The target was the phage gp6-like head-tail connector protein from Staphylococcaceae.

Target sequence: MSVSLIEMKQYLLVDGTHQDNVIQSLIDASEAELQGSGVRKMTEGDELYPLYKLAIQILVSRRFEDRGQVEKANVNLDYLLSKLAMNRGEDSETIQQTE

Starting minibinder sequence: SKRRKEFKEVIKEALKLRPRLNKKDPDLGDEFVFLVFLNAALVESGIDDPKIFKRIDKALEERIKKAEKLFGKNSSEYKEMVSIIKRNIEVRDQ

This is the structural model for those sequences.
């Protein structure tokens, strides 16, 4: 587990256990999305592990704070992740051609 | 915003370069794209933490050195990587 529930709650400044299931689901989904975008799973032995954890925390934080509000920060991050996923693991010769 | 569009262009260039870098080191291109993306994501999220950006910049410098060893300073891969990193930082520091 790259980011624990406790670590994530500290990052979000959330007290109590009321939202534990939601936060854990966001952690799992955010890591899966990052890996689906082409970033391999990282662990404590990886040089970039602290930044990997930060990326997960950022993804969770944006979704957690934006659950009731759909705003441009969410749209921008989704766009960037979408671009990353389109090129993951395939020949990149036939990405969307409009620029 | 204008900065957001510039980041999109930089990330797009990094994504095009990724498979070429990965041919010699399967992690190099992936890590490069991740760092370019993280830089943009932090800026667009309103995070202004110089220590985090210094860590990203150092990680990118290490990947430039690896690319130099793998491809050579005269390769298109190395030159494109350096260009993308410079542009990424220029957009961030506007």
């Amino acid at each position: 587990m790259s980011v624990s529930l406790i670590e994530m709650k500290q990052y979000l400044l959330v007290d109590g256990t009321h939202q534990d299931n939601v936060i854990q689901s966001l952690i799992d989904a955010s890591e899966a999305e990052l890996q689906g975008s082409g970033v391999r799973k990282m662990t404590e032995g990886d040089e970039l592990y602290p930044l990997y954890k930060l990326a997960i925390q950022i993804l969770v934080s944006r979704r957690f704070e934006d659950r009731g509000q759909v705003e441009k920060a969410n749209v921008n991050l989704d766009y960037l992740l979408s671009k990353l996923a389109m090129n993951r693991g395939e020949d990149s010769e036939t990405i969307q051609q409009t620029e | 915003s204008k900065r957001r569009k510039e980041f999109k262009e930089v990330i797009k260039e990094a994504l095009k370069l990724r498979p070429r870098l990965n041919k010699k080191d399967p992690d190099l291109g992936d890590e490069f794209v991740f760092l370019v993306f993280l830089n943009a994501a932090l800026v667009e999220s309103g995070i202004d933490d110089p220590k985090i950006f210094k860590r990203i910049d150092k990680a990118l410098e290490e990947r430039i050195k690896k690319a130099e060893k793998l491809f050579g300073k005269n390769s298109s891969e190395y030159k494109e990587m350096v260009s993308i990193i410079k542009r990424n930082i220029e957009v961030r520091d506007q």

All structures and binding effects described here were predicted by computer, and none was measured in a laboratory.

The first variant carried Glu31→Asp in the binder's second helix, where glutamate formed a salt bridge with target Arg40 and lay against Leu48. Once the mutation was introduced, the predicted interaction strengthened greatly. Aspartate kept both contacts, and binder Arg55 reached target Leu51. The shorter side chain may have held the bridge with less freedom, though the contacts hardly explained so large a gain. This variant became the template for further mutations.

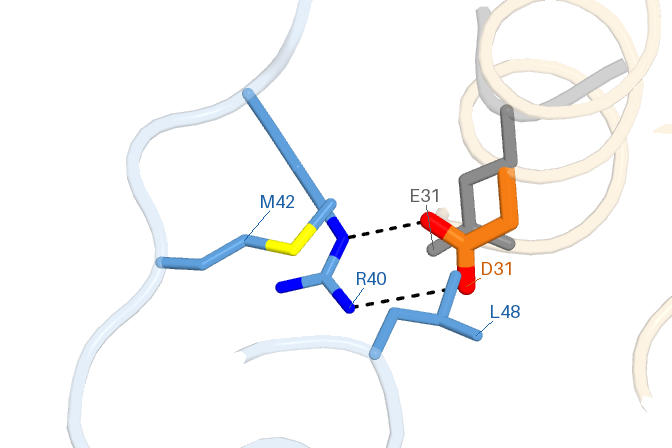
Glu31→Asp, with the old side chain in gray, the new one in orange, and target Arg40, Met42 and Leu48 in blue. These views use one predicted model apiece and draw its polar contacts as dashes; the text follows the consensus of the predictions, so the two can differ.

Lys8→Asp came paired with Glu44→Lys. Lys8, in helix 1, rested on target Tyr79 and Leu80, while Glu44, in helix 2, grazed Asn76 and Leu80. As a result of the pair, predicted affinity was neither appreciably gained nor lost. The binder shifted, Asp8 had no lasting partner, and Lys44 brushed target Arg62, suggesting that the old contacts were replaceable. The template stayed.

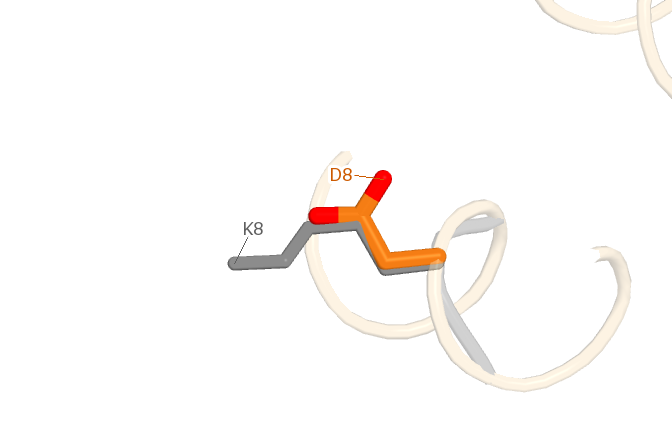
Lys8→Asp in superimposed binders, with no target residue near enough to draw.

The binder was next changed by Glu44→Phe and Arg63→Ile. Glu44 lay at the interface's fringe, whereas Arg63, in helix 3, bridged to target Glu47 and touched Leu48. What followed for modelled binding was impairment. Neither new residue held a target contact, and binder Arg4 left target Asn76, but the cost could not be assigned to either mutation alone.

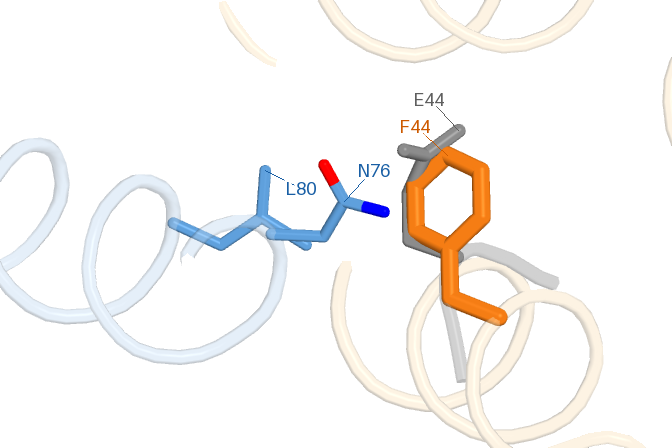
Glu44→Phe beside target Asn76 and Leu80.

Leu38→Arg replaced a helix 2 residue seated on target Leu51 and Ala55. Were the binder to take it on, the prediction indicated, the result would be a large loss of binding. No reliable bound arrangement emerged, probably because this nonpolar patch could not compensate for burying a charge.

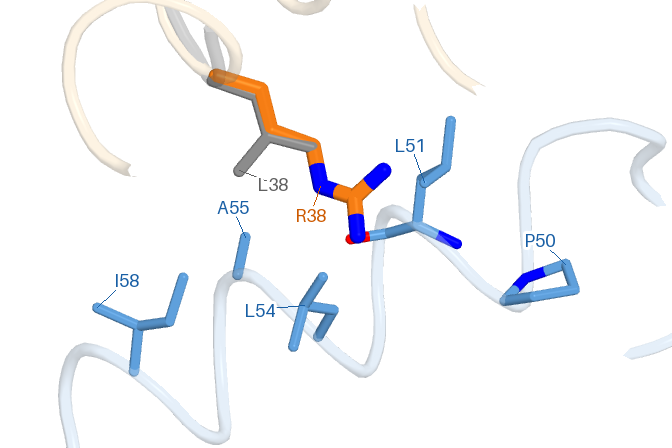
Leu38→Arg laid onto the template's pose, near target Leu51, Leu54, Ala55 and Ile58.

Asp31→Phe and Phe34→Arg altered two helix 2 residues. Asp31 bridged to target Arg40, and Phe34 nestled among target Val39, Met42, Leu51, Tyr52 and Ala55. The pair was flagged as probably looser than the template. The binder docked differently, with Phe31 on target Glu47 and Leu48, and Arg34 bridging to target Asp46 but near the positive Arg40. Losing the original bridge, the aromatic packing, or both could have been responsible.

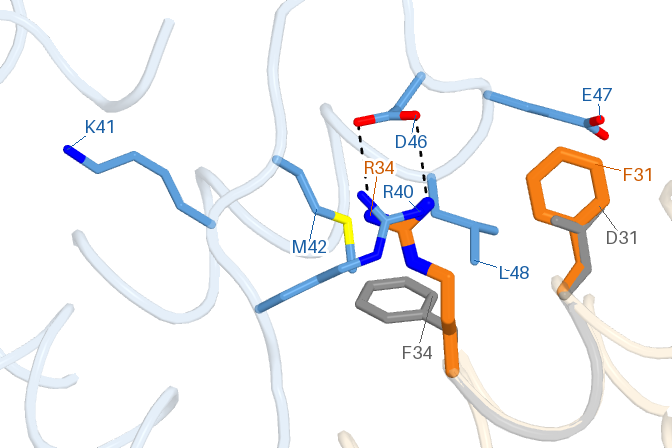
Phe34→Arg and Asp31→Phe in superimposed binders, near target Arg40, Asp46, Glu47 and Leu48.

Leu15→Arg and Pro19→Glu lay in helix 1, where leucine contacted target Leu84 and Arg88 and proline skimmed Gln96. According to the prediction, this variant bound much as the template did. Arg15 only brushed target Ser37 and Glu19 found no steady partner, so the old contacts seemed to matter little. Neither mutation was kept.

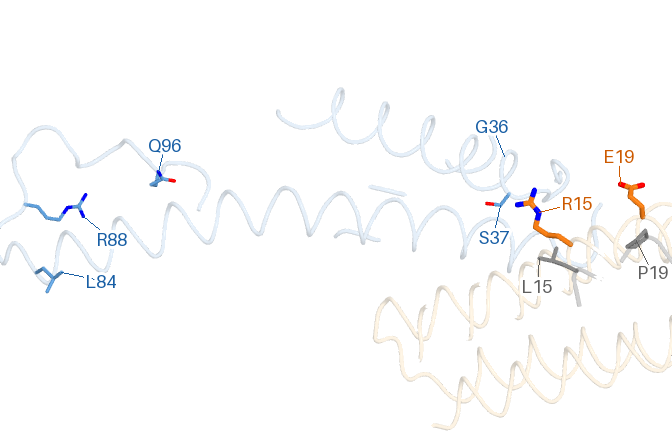
Leu15→Arg and Pro19→Glu with target Ser37, Leu84, Arg88 and Gln96.

Glu62→Lys reversed a helix 3 charge that sat close to target Glu47. Once it was introduced, the computed interaction strengthened. Lysine lay against that glutamate and formed a salt bridge, apparently turning repulsion into attraction. This variant became the template.

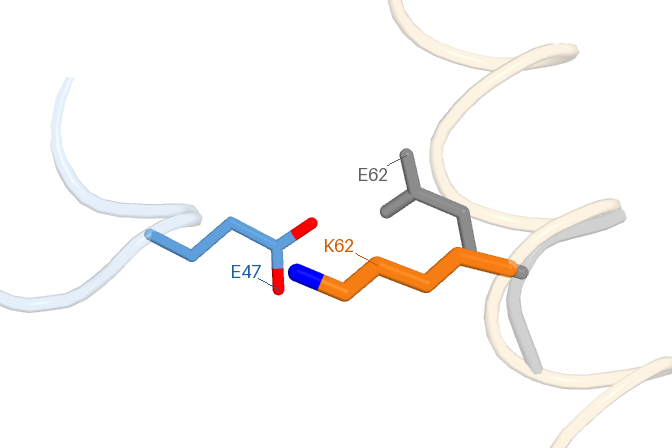
Glu62→Lys beside target Glu47.

Arg55→Met and Arg63→Ile removed two helix 3 arginines, the first touching target Pro50 and Leu51, the second Glu47 and Leu48. As a result, predicted affinity was lost. Met55 retained only target Leu51 and Ile63 had no stable contact, although binder Asp27 gained a bridge to target Arg40. Thinner contact along helix 3 was a possible cause.

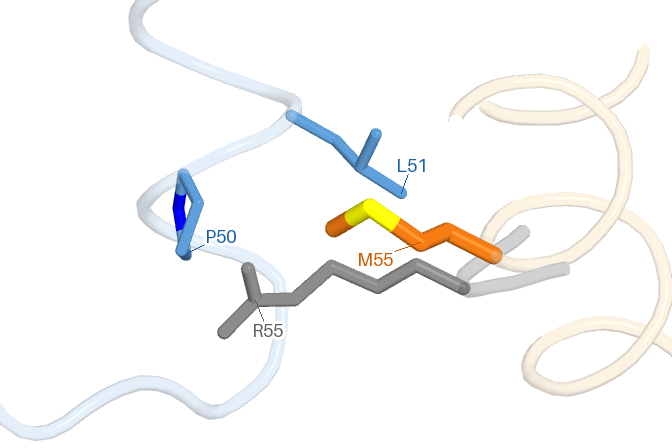
Arg55→Met beside target Pro50 and Leu51.

The binder was then changed by Leu15→Gln and Asp30→Ser. Leu15 touched target Leu84, while Asp30, in helix 2, had no regular partner. What followed was enhanced binding in the model. In a shifted pose, Gln15 and Ser30 hydrogen-bonded to the backbone of target Ser37 and Gly38, respectively. Binder Arg18 also met target Gly38, and Ser30 and Asp27 engaged target Arg40. Neutral polar groups likely suited this loop's accessible backbone, and both mutations entered the template.

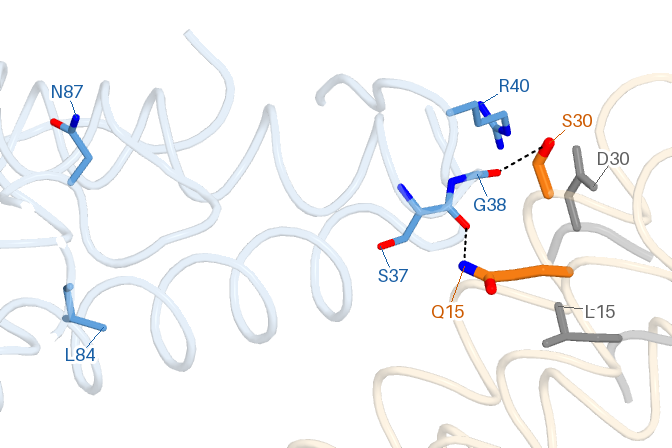
Asp30→Ser and Leu15→Gln with target Ser37, Gly38, Arg40 and Leu84.

Ile56→Phe enlarged a helix 3 residue resting on target Leu51. Were the binder to adopt it, essentially no change in binding would be expected. The ring scarcely reached that leucine, and packing elsewhere was redistributed, so extra bulk seemed to offer nothing. Isoleucine stayed.

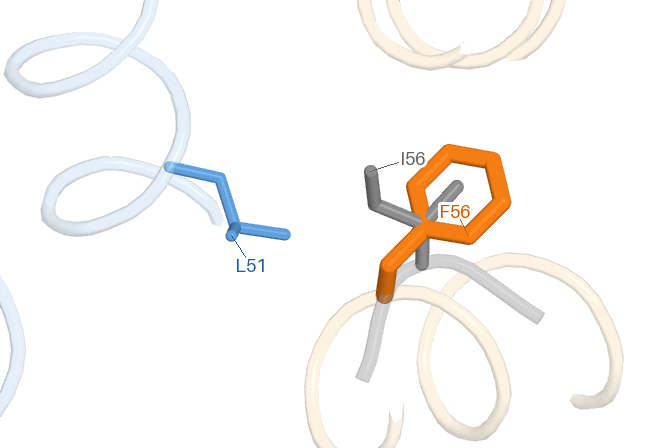
Ile56→Phe in superimposed binders, beside target Leu51.

Phe34→Tyr and Phe37→Val changed two helix 2 rings. Phe34 filled the target's pocket around Val39 and Tyr52, and Phe37 contacted target Leu34 and Leu59. This variant was flagged as probably far looser than the template. Tyr34 hydrogen-bonded to the backbone of target Leu51 but lost most of the pocket, while Val37 moved to target Leu80, Lys83 and Leu84. The hydrogen bonds to the target loop vanished, suggesting that altered packing had displaced the binder.

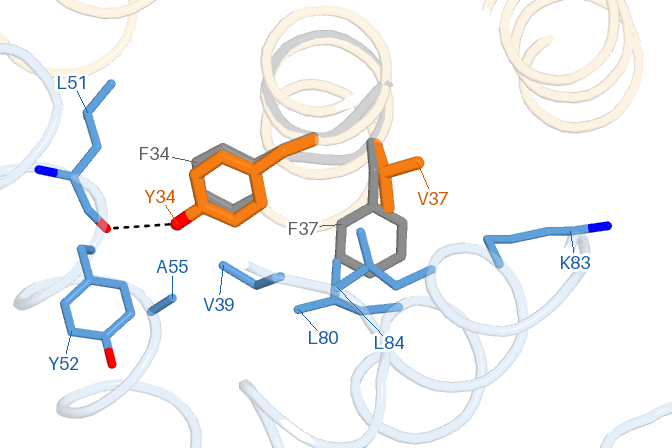
Phe34→Tyr and Phe37→Val in superimposed binders, near target Val39, Leu51, Leu80 and Leu84.

Phe34→Ile and Phe37→Asp replaced the same rings on their nonpolar seats. According to the prediction, the variant bound far worse than the template. It docked differently, with Ile34 on target Arg40, Met42 and Leu48, and Asp37 on target Gly38. A smaller side chain and a charged one presumably could not cover the same hydrophobic surface.

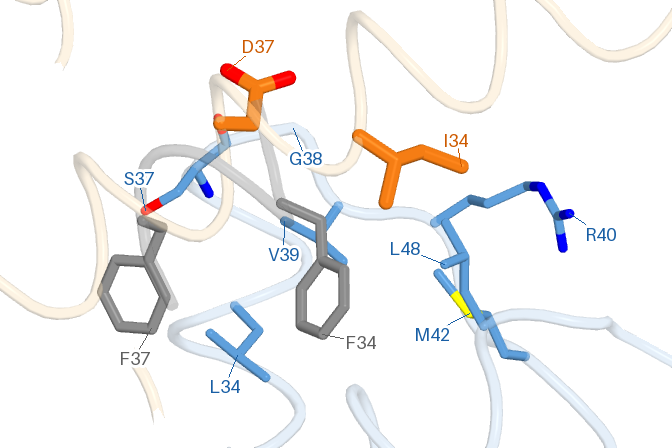
Phe34→Ile and Phe37→Asp with target Gly38, Arg40, Met42 and Leu48.

Gln15→Tyr and Asp27→Tyr involved the binder's hydrogen bond to target Ser37 and a helix 2 salt bridge to target Arg40. Once both were introduced, the modelled interaction weakened. Tyr15 merely grazed target Asn87, Tyr27 touched Arg40 without pairing charges, and binder Arg18 and Ser30 left the target loop. The bulky rings probably disrupted this polar network.

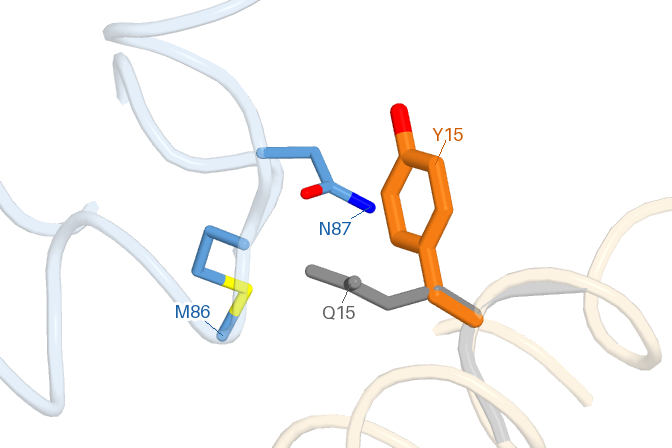
Gln15→Tyr in superimposed binders, near target Met86 and Asn87.

Ala41→Leu accompanied Arg55→Thr. Ala41, in helix 2, hydrogen-bonded through its backbone to target Arg62, and Arg55 now only skimmed target Pro50 and Leu51. As a result of these mutations, predicted affinity was gained. Leu41 lay against target Ile58 and Leu59, Thr55 met Leu51, and binder Ser30 added a hydrogen bond to the backbone of target Arg40. Fuller nonpolar packing plausibly outweighed a few lost contacts, though neither mutation was tested alone. Both joined the template.

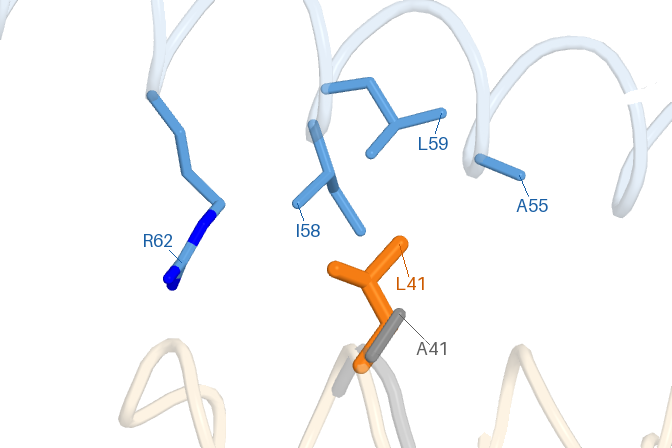
Ala41→Leu among target Ala55, Ile58, Leu59 and Arg62.

The binder was changed by Phe34→Leu, in the hydrophobic pocket, and Arg63→Ala, at a bridge to target Glu47. What followed for predicted binding was no clear net effect, and the template stayed. Leu34 kept target Val39, Met42 and Tyr52 and added Leu48, while Ala63 made no lasting contact. Leucine seemed an adequate substitute, and the Arg63 bridge dispensable here, which cautioned against blaming its loss alone for the Arg63→Ile results.

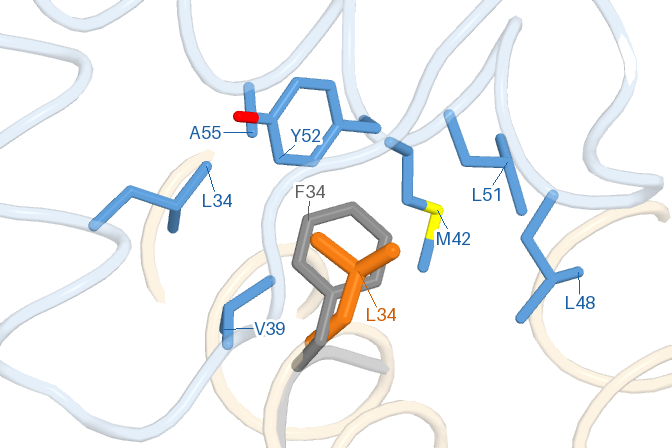
Phe34→Leu among target Val39, Met42, Leu48 and Tyr52.

Glu44→Lys returned alone, at a residue whose backbone now hydrogen-bonded to target Arg62. Were the binder to take it on, computed binding would remain about the same. Lysine sat near that arginine's like charge, perhaps tolerated because water screened the repulsion. Glutamate was retained.

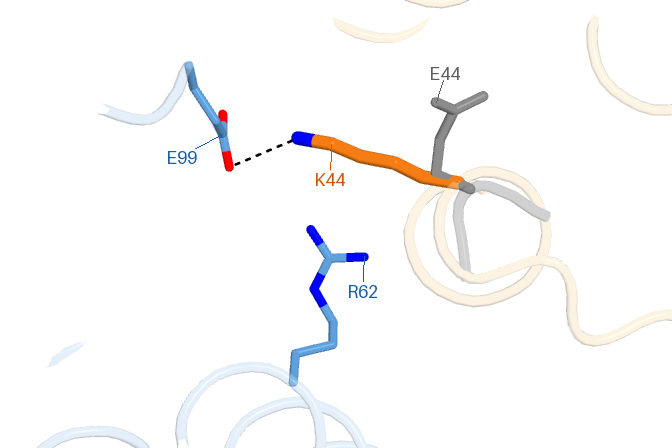
Glu44→Lys with target Arg62 and Glu99.

Phe34→Leu was combined with Leu38→Lys, replacing residues that both touched target Leu51 and Ala55. The pair was flagged as probably far looser than the template. Leu34 packed as it had before, while Lys38 lay against target Leu51, Leu54 and Ala55. Since Leu34 had been tolerated in another pairing and Arg38 had not, burying the lysine's charge was the likely cause.

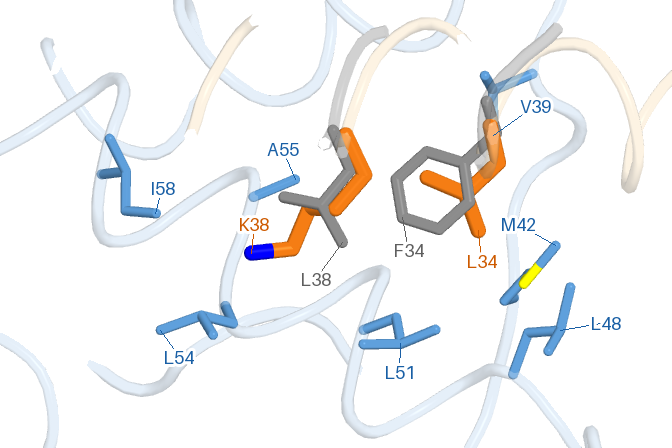
Phe34→Leu and Leu38→Lys with target Val39, Met42, Leu51, Leu54 and Ala55.

Ser30→Trp and Ala59→Leu enlarged two small residues. Ser30 hydrogen-bonded to the backbone of target Gly38 and Arg40, and Ala59, in helix 3, grazed target Leu48. According to the prediction, this variant bound worse than the template. Both new side chains packed against those same partners, but the serine's hydrogen bonds disappeared, and a shift brought binder Asp31 near the negative target Glu47. Added bulk apparently did not repay these costs.

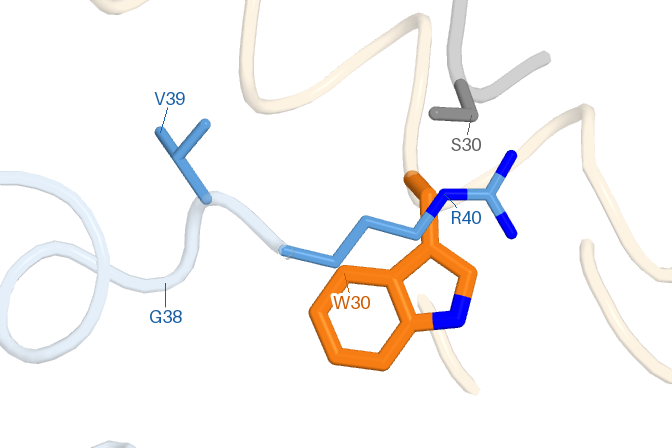
Ser30→Trp beside target Gly38, Val39 and Arg40.

The best design overall carried Leu15→Gln, Asp30→Ser, Glu31→Asp, Ala41→Leu, Arg55→Thr and Glu62→Lys. It was predicted to bind far better than the starting minibinder, through a confidently modelled interface.

Final sequence: SKRRKEFKEVIKEAQKLRPRLNKKDPDLGSDFVFLVFLNALLVESGIDDPKIFKTIDKALEKRIKKAEKLFGKNSSEYKEMVSIIKRNIEVRDQ

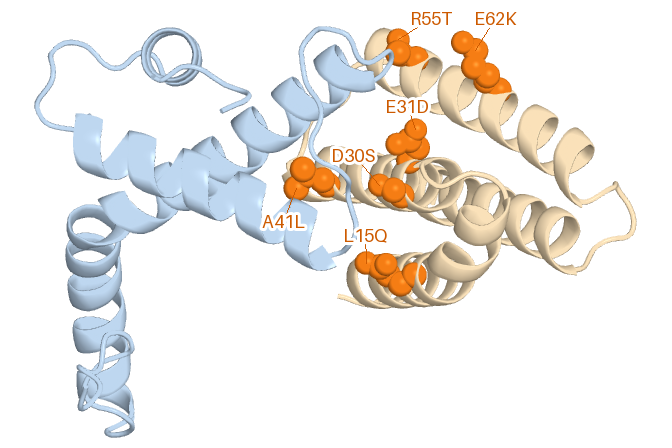
The final complex, with the target in pale blue, the binder in pale orange, and side chains that differ from the start as orange spheres.

Taken together, the predictions favored a hydrophobic face on binder helix 2. Phe34 occupied the pocket around target Val39, Met42 and Tyr52, with leucine apparently acceptable there. Binder Phe37 met target Leu34, Leu38 covered target Leu51 and Ala55, and Leu41 reached target Ile58 and Leu59.

Around that core, they favored matched polar groups: binder Gln15 and Ser30 for the backbone of the target loop, Asp27 and especially Asp31 for target Arg40, and Lys62 opposite target Glu47. They argued most clearly against a positive charge at binder position 38. They also disfavored replacing both phenylalanines together, placing large aromatics at the polar sites facing the loop, and leaving an acidic side chain beside target Glu47.